The target is a DNA-binding protein from Sulfolobaceae.

Target sequence: MEVYEYVYTAGKNGEEFFKALKDKKILGGRCEKCGRVFVPPKMFCEYCFGLLKLEEIKGKPIIDSFTVIYYDNDGKKLETPITVGFISFEGVEGGILAYVEGVPEIGKEVEILEYNIPLRVKVK

Starting minibinder sequence: QKKKIVLLEFVETENGIEVIVTESENNKEVFSVEEFLKGIPPLEFRAAFEIYKKRGGKPLPFLFVVD

A model of the two together, with the target as the first chain:
Amino acid sequence: MEVYEYVYTAGKNGEEFFKALKDKKILGGRCEKCGRVFVPPKMFCEYCFGLLKLEEIKGKPIIDSFTVIYYDNDGKKLETPITVGFISFEGVEGGILAYVEGVPEIGKEVEILEYNIPLRVKVK
Amino acid sequence: QKKKIVLLEFVETENGIEVIVTESENNKEVFSVEEFLKGIPPLEFRAAFEIYKKRGGKPLPFLFVVD
């Protein structure tokens, strides 16, 4: 089992978001003023500046956008290109980056395989 | 092992596309995207930037692991 000490930067909501990932839960932040939900959960709503309160995201994860990466961090061509997607959730603004397995298509639902940063997901 | 997670945000400004790096409530740094694209930027950053462009420049916050 890999043991990490995490230093998180977006205040208490970020700490709880990261703890929840270890329990295979994705938290969003619901604005107390307008009711919008955001992921990742900052402290305040970007529209009305209301405080974001944490809640578990129950919305379906979907590929919002994706791209394919052909070179590693050393500039060397990857033997297998890596698909990276921006995963959105129904009813939630924002999203989380993921490595995508399968044939990506905007609007396709995914299954979350690993709750890491980035996520690892598979096209359903 | 110790990992740092930062919040990165792409935003369009009068000076071009900038990256806001938030390490804590009191530690935010702003960089031009060009500073991050010099050399070979990390895979996750490259992907996020391509996605940001495909999304028409809408703000795109994402969590990024820094060692």

All structures and binding effects described here are computed rather than measured, and they may be mistaken.

The first mutant, K4R/I5V, is predicted to bind more tightly than the starting design. In the binder's first strand, V5 keeps isoleucine's backbone hydrogen bond with target V7 and its packing against target Y6 and F18, but no longer lies against Y8. Binder loop position 4 only grazes target V7, whether lysine or arginine. These contacts do not explain the gain. Both substitutions are kept, and this mutant becomes the reference, the design on which new mutants are built and judged.

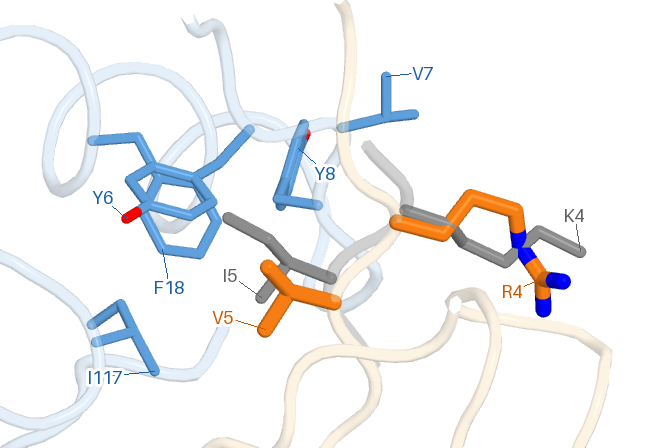
K4R/I5V near target Y6, V7, Y8 and F18, with old side chains in gray, new ones in orange and target residues in blue. Dashes in these pictures mark polar contacts in a single prediction; some don't hold up in repeat predictions, and the text doesn't count them.

V5L/R46H is predicted to bind more weakly than the reference and is dropped. In the binder's second helix, R46 rests against target I69 and hydrogen-bonds to N73 and the backbone of Y71 and D72. The shorter histidine makes no lasting contact. Binder L5 keeps the strand pairing while trading target Y6 for I117. Losing arginine's hydrogen bonds seems the likelier cause, although the two substitutions are not separated.

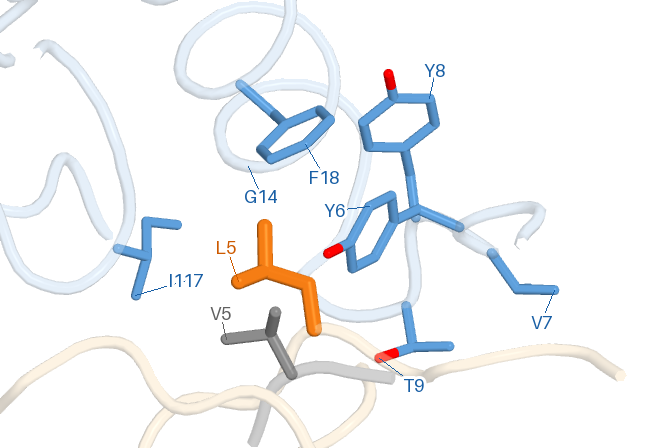
V5L among target Y6, V7, F18 and I117.

With R55N, predicted binding is weaker, so the reference stands. R55, in the binder's second helix, forms a salt bridge with target D64 and lies against D64, S65 and F86. Asparagine is neutral and much shorter, and it only brushes D64 and S65. Binder I51 also loses its packing with target T67. This position probably benefits from both the charge and the reach of arginine.

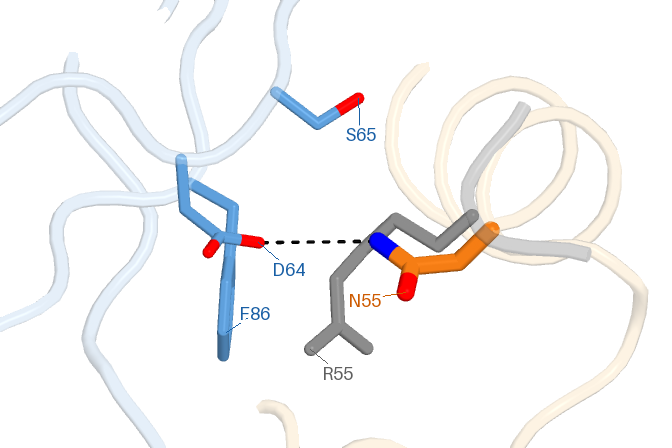
R55N beside target D64, S65 and F86.

The mutant Q1Y/I51Q is predicted to bind more weakly and is set aside. From the binder's second helix, I51 sits on a largely nonpolar patch formed by target F66, T67, V84, G85 and F86. Glutamine replaces part of that packing with hydrogen bonds to target S65, T67 and the backbone of V84 and F86. At the binder's N-terminus, Y1 adds backbone hydrogen bonds with target V3 and E5. More hydrogen bonds need not help, since polar groups must shed water to form them. That cost may matter at position 51, though Q1Y could also contribute.

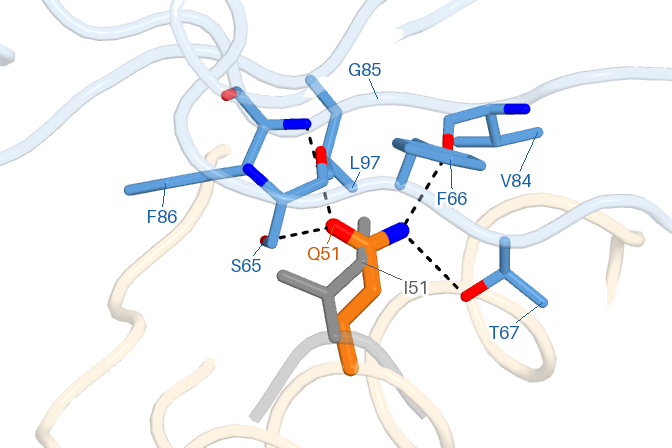
I51Q with target S65, F66, T67, V84 and F86.

P42K is predicted to bind more tightly and becomes the reference. This binder loop residue makes only glancing contact with target N73, before and after. The differences lie elsewhere: binder L43 now meets target D72, and binder K54 gains a hydrogen bond to target T67. Binder E9 loses both a salt bridge with target K42 and an unfavorable approach to target E46, while binder I51 leaves target F86. Removing a rigid proline may let the adjoining helix settle differently, an indirect effect.

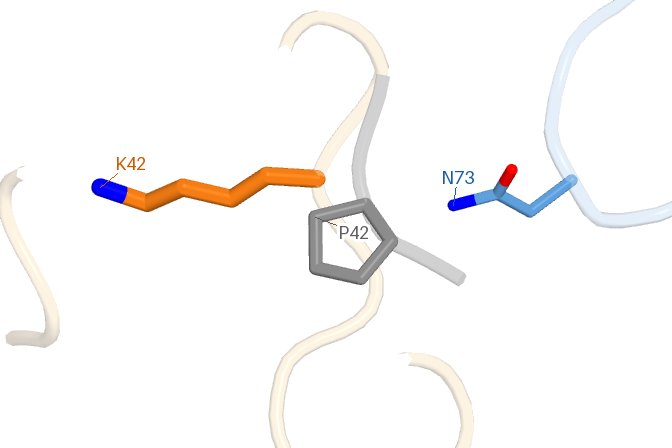
P42K next to target N73.

Weaker binding is predicted for E44A/E50K, which is not kept. Both positions belong to the binder's second helix. E44 hydrogen-bonds to target Y99 and rests on P118, whereas alanine scarcely reaches either. Binder K50 retains glutamate's packing with target T67 and adds I69, but the bond from binder K54 to T67 disappears. The lost hydrogen bonds are a plausible cause, though the charge reversal at position 50 may also count.

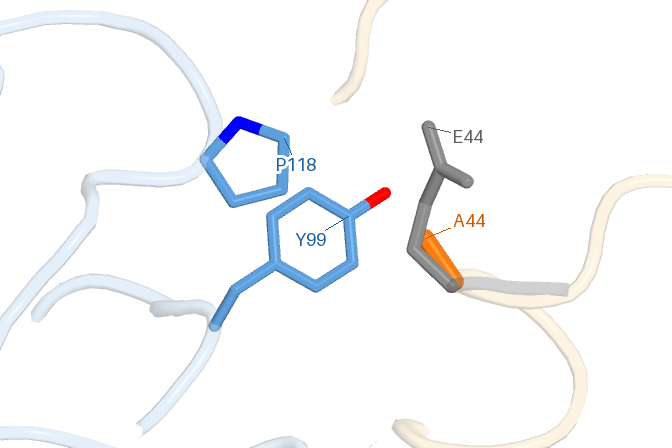
E44A beside target Y99 and P118.

A47I is predicted to bind much more weakly, and the reference keeps alanine. Either side chain at this position in the binder's second helix touches target I69 and V84. With isoleucine, however, the neighbors lose their hold: binder L43 on target D72, binder R46 on the backbone of target Y71, and binder E50 on target T67. Binder E9 regains its salt bridge with target K42, without making up the difference. Alanine probably already fills the space, so a bulky, branched replacement wedges the helix away.

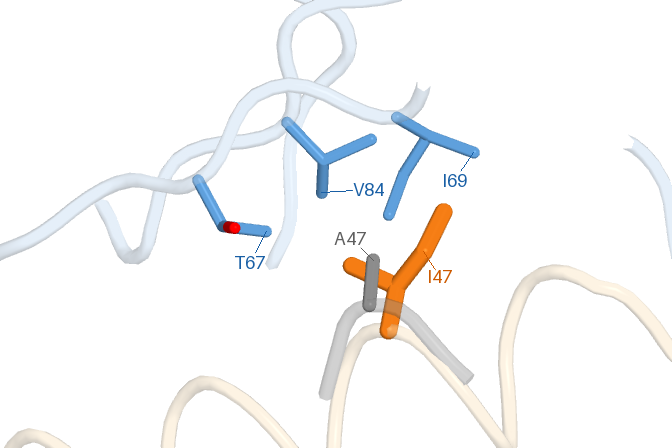
A47I facing target T67, I69 and V84.

The reversion R4K leaves predicted binding about the same, and R4 stays in the reference. Arginine in this binder loop skims target E5 and V7, and lysine skims only V7. Two positive side chains with so little contact appear interchangeable. This suggests that the earlier gain from K4R/I5V owes more to the valine, although the comparison now includes P42K.

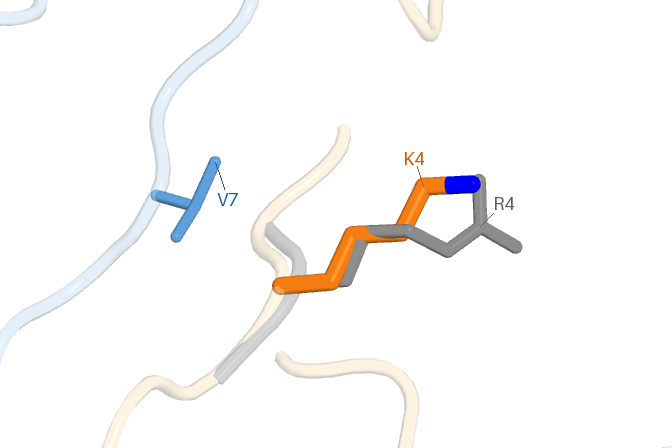
R4K near target V7.

For A48G/K54S, the prediction is much weaker binding, so neither substitution is retained. In the binder's second helix, A48 touches target L97, a contact glycine cannot sustain. Binder K54 hydrogen-bonds to target T67 and the backbone of F66, while serine merely grazes S65. The whole binder shifts on the target, also losing contacts with target D72, N73 and P118. Glycine may loosen the helix and serine may remove an anchor, but their shares cannot be told apart.

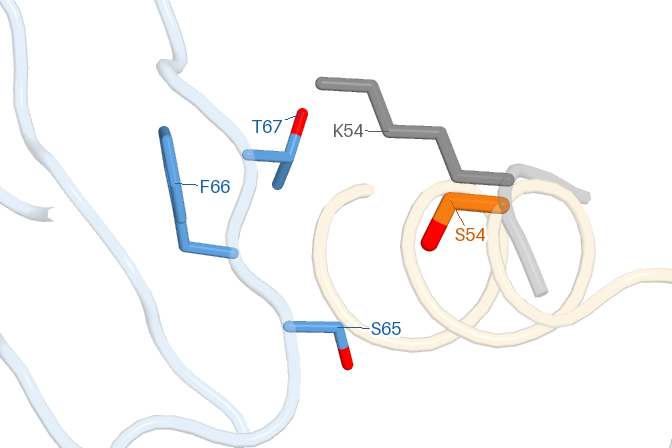
K54S alongside target S65, F66 and T67.

S24Y/L63M is also predicted to bind much more weakly and is discarded. In the binder's fourth strand, L63 nestles among target F17, F18, P40 and I117, and methionine keeps all of these except F18. In the binder's second strand, Y24 lies against target T9, which serine hardly reaches. Binder K54 loses its bond to target T67. Flexible methionine may fit less snugly, or tyrosine may be hard to accommodate, but these modest contact changes do not account for so large a drop.

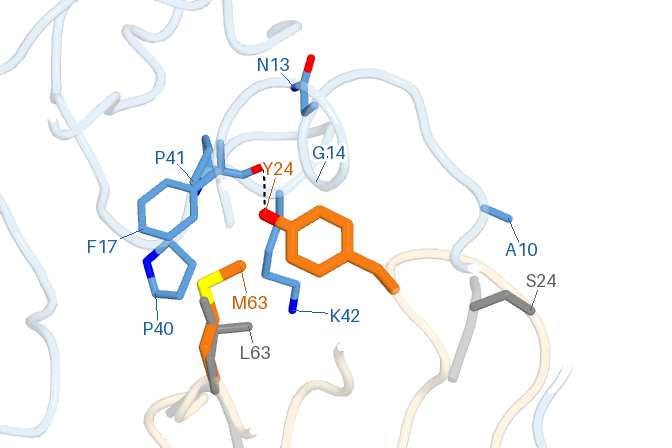
S24Y/L63M with target A10, F17, P40 and K42.

E44V is predicted to bind more weakly, leaving the reference unchanged. Valine on the binder's second helix packs against target Y99 and P118, but cannot accept the hydrogen bond that Y99 offers glutamate. A new contact between binder E25 and target M43 does not compensate. Because this substitution stands alone, it points to the value of glutamate here, probably through that bond, although valine's poor fit to helices could add to the loss.

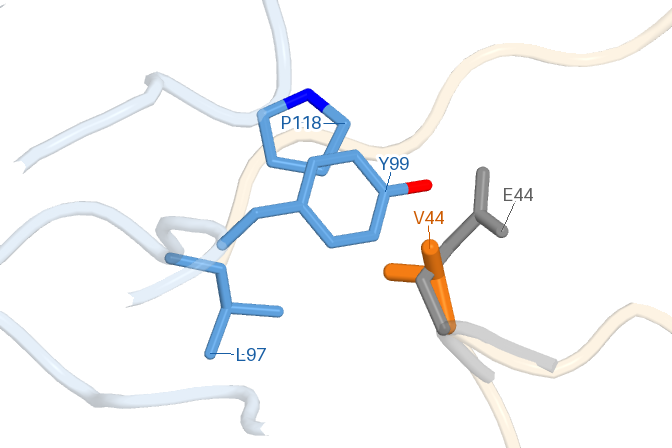
E44V near target L97, Y99 and P118.

L7I/F62L is predicted to bind about as tightly as the reference and is not adopted. In the binder's first strand, I7 lies against target Y8 and K42, where leucine makes only faint contacts. In its fourth strand, L62 keeps phenylalanine's contact with target L97 and adds F86. The salt bridge from binder E9 to target K42 returns, but binder E44 leaves target P118 and binder L63 leaves target F18. Gains and losses may cancel, or both sites may simply tolerate these hydrophobic exchanges.

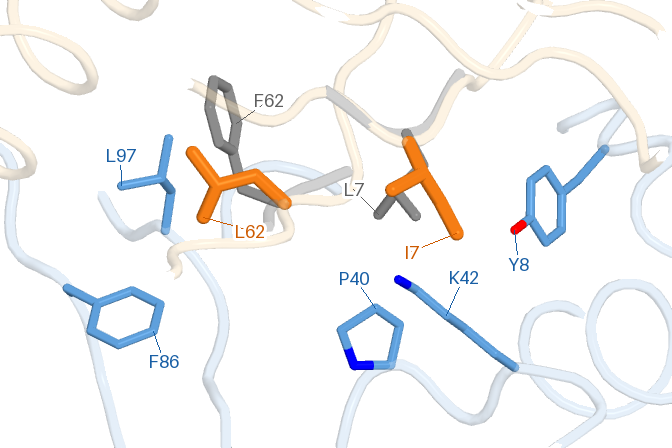
L7I/F62L with target Y8, K42, F86 and L97.

With E44L/L63P, the binder is predicted to bind more weakly, and the reference holds. Binder L44 touches target V84 and P118 but gives up the hydrogen bond to Y99. Binder P63 retains target F18 and I117 while losing F17 and P40, and binder K54 loses its bond to target T67. Either substitution could be responsible: the first echoes E44V, and the second covers less of a hydrophobic patch while placing proline within a strand.

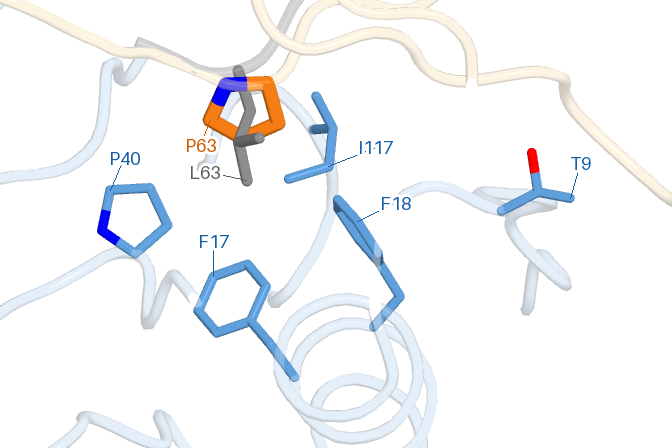
L63P among target F17, F18, P40 and I117.

Tighter binding is predicted for P61T/V65P, which becomes the reference. Both positions lie in the binder's fourth strand. P65 keeps valine's contact with target I117 and extends it to P118, while position 61 has little contact as either proline or threonine. Binder E44 shifts its packing from target P118 to Y99, and binder L63 loses target F18. Proline's ring may suit the nonpolar target loop, and threonine may make the strand more regular, but neither substitution is tested alone.

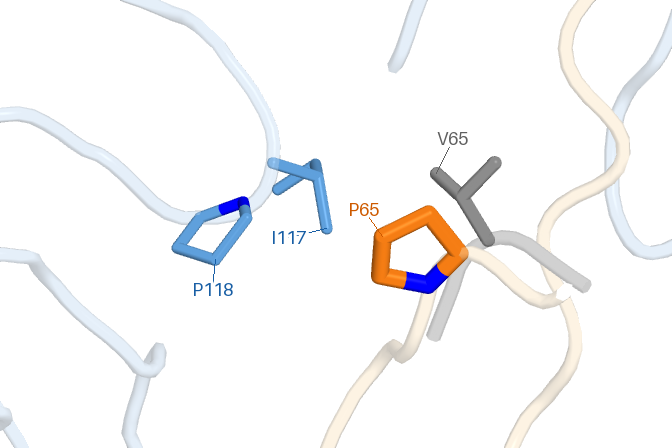
V65P beside target I117 and P118.

E44L/E50D is predicted to bind more weakly and is not carried forward. On the binder's second helix, L44 spreads over target V84, Y99 and P118, again without the hydrogen bond to Y99. Binder D50 stays against target T67 and adds a hydrogen bond to it, and binder L63 regains target F18. The result fits the idea that extra packing cannot replace glutamate's polar contact, though aspartate is also less favorable in a helix.

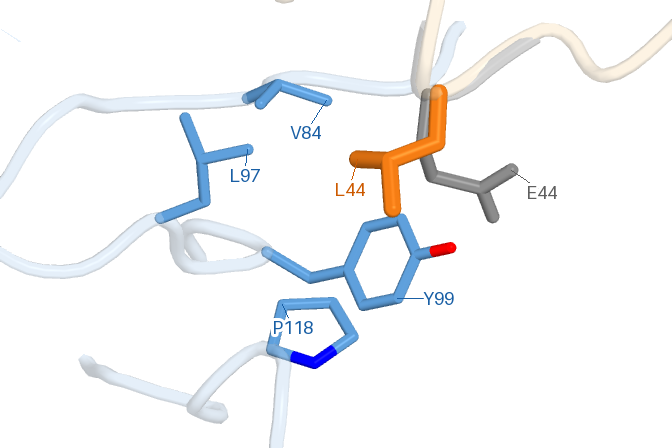
E44L with target V84, L97, Y99 and P118.

The mutant E23S/E44F is predicted to bind much more weakly, so both glutamates stay. In the binder's second strand, E23 hydrogen-bonds with target T9, including a backbone-to-backbone link, and serine retains only a light touch on target Y8 and T9. Binder F44 covers target V84, L97, Y99 and P118 but lacks the hydrogen bond to Y99. Binder K54 loses its bond to target T67, and binder P65 slips off target I117. Disrupting polar contacts at separate sites may explain the size of the loss.

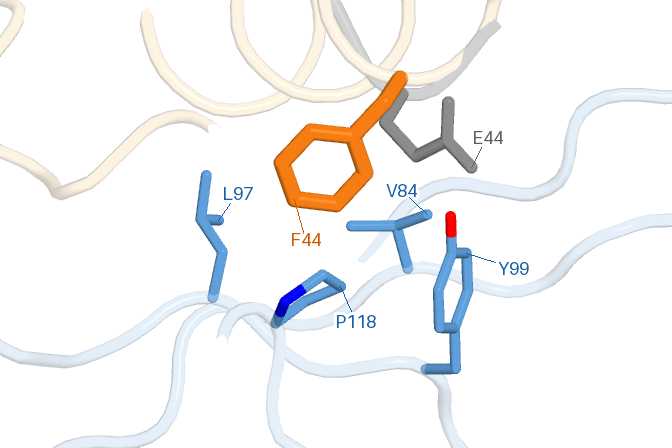
E44F facing target V84, L97, Y99 and P118.

For L43Y/A48F, predicted binding is much weaker, and the reference is retained. In the binder's second helix, L43 rests on target D72 and L78, whereas tyrosine moves to I69 and I82 and makes a backbone hydrogen bond to N73. Binder F48 presses on target L97, which alanine only brushes in this reference. Despite some new contacts elsewhere, binder P41 and R46 lose their hydrogen bonds to target N73, as does binder K54 to target T67. One or both aromatic rings probably disturb the seating of the helix.

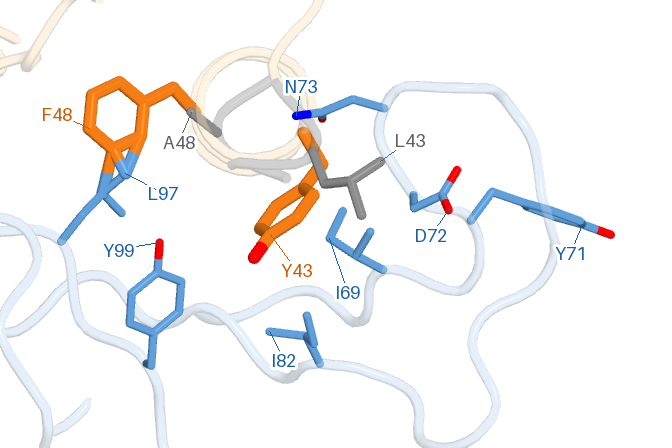
L43Y/A48F among target I69, D72, N73, I82 and L97.

The best design overall is the reference carrying K4R/I5V/P42K/P61T/V65P. It is predicted to bind much more tightly than the starting design, and its interface is modelled with confidence.

Final sequence: QKKRVVLLEFVETENGIEVIVTESENNKEVFSVEEFLKGIPKLEFRAAFEIYKKRGGKPLTFLFPVD

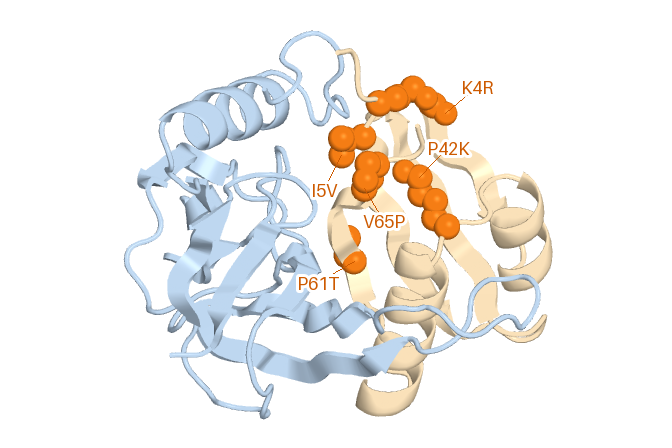
The whole final complex, with the target in pale blue, the binder in pale orange and side chains that differ from the start as orange spheres.

Against this target, the predictions favor a closely seated binder helix with a nonpolar center and polar anchors around it. The center needs a small residue, binder A47, against target I69 and V84, and appears to prefer hydrophobic I51 over target F66, T67, V84 and G85. Single substitutions support two anchors: binder E44, which hydrogen-bonds to target Y99, and binder R55, which pairs with target D64. Paired substitutions suggest, less firmly, that long hydrogen-bond donors belong at binder R46, reaching target Y71 and N73, and at binder K54, reaching target F66 and T67.

Beyond the helix, the favored design pairs the backbone of binder V5 and E23 with target Y8 and T9. It covers hydrophobic target surface with binder V5 on F18, binder L63 on F17, P40 and I117, and binder P65 on I117 and P118. Lysine is preferred to proline at binder position 42, and T61 with P65 is favored as a pair, while binder positions 4, 7 and 62 tolerate the conservative changes tried. The predictions argue against adding bulk at or near binder A47, shortening the long polar anchors, or trading the hydrogen bond of binder E44 for more nonpolar contact.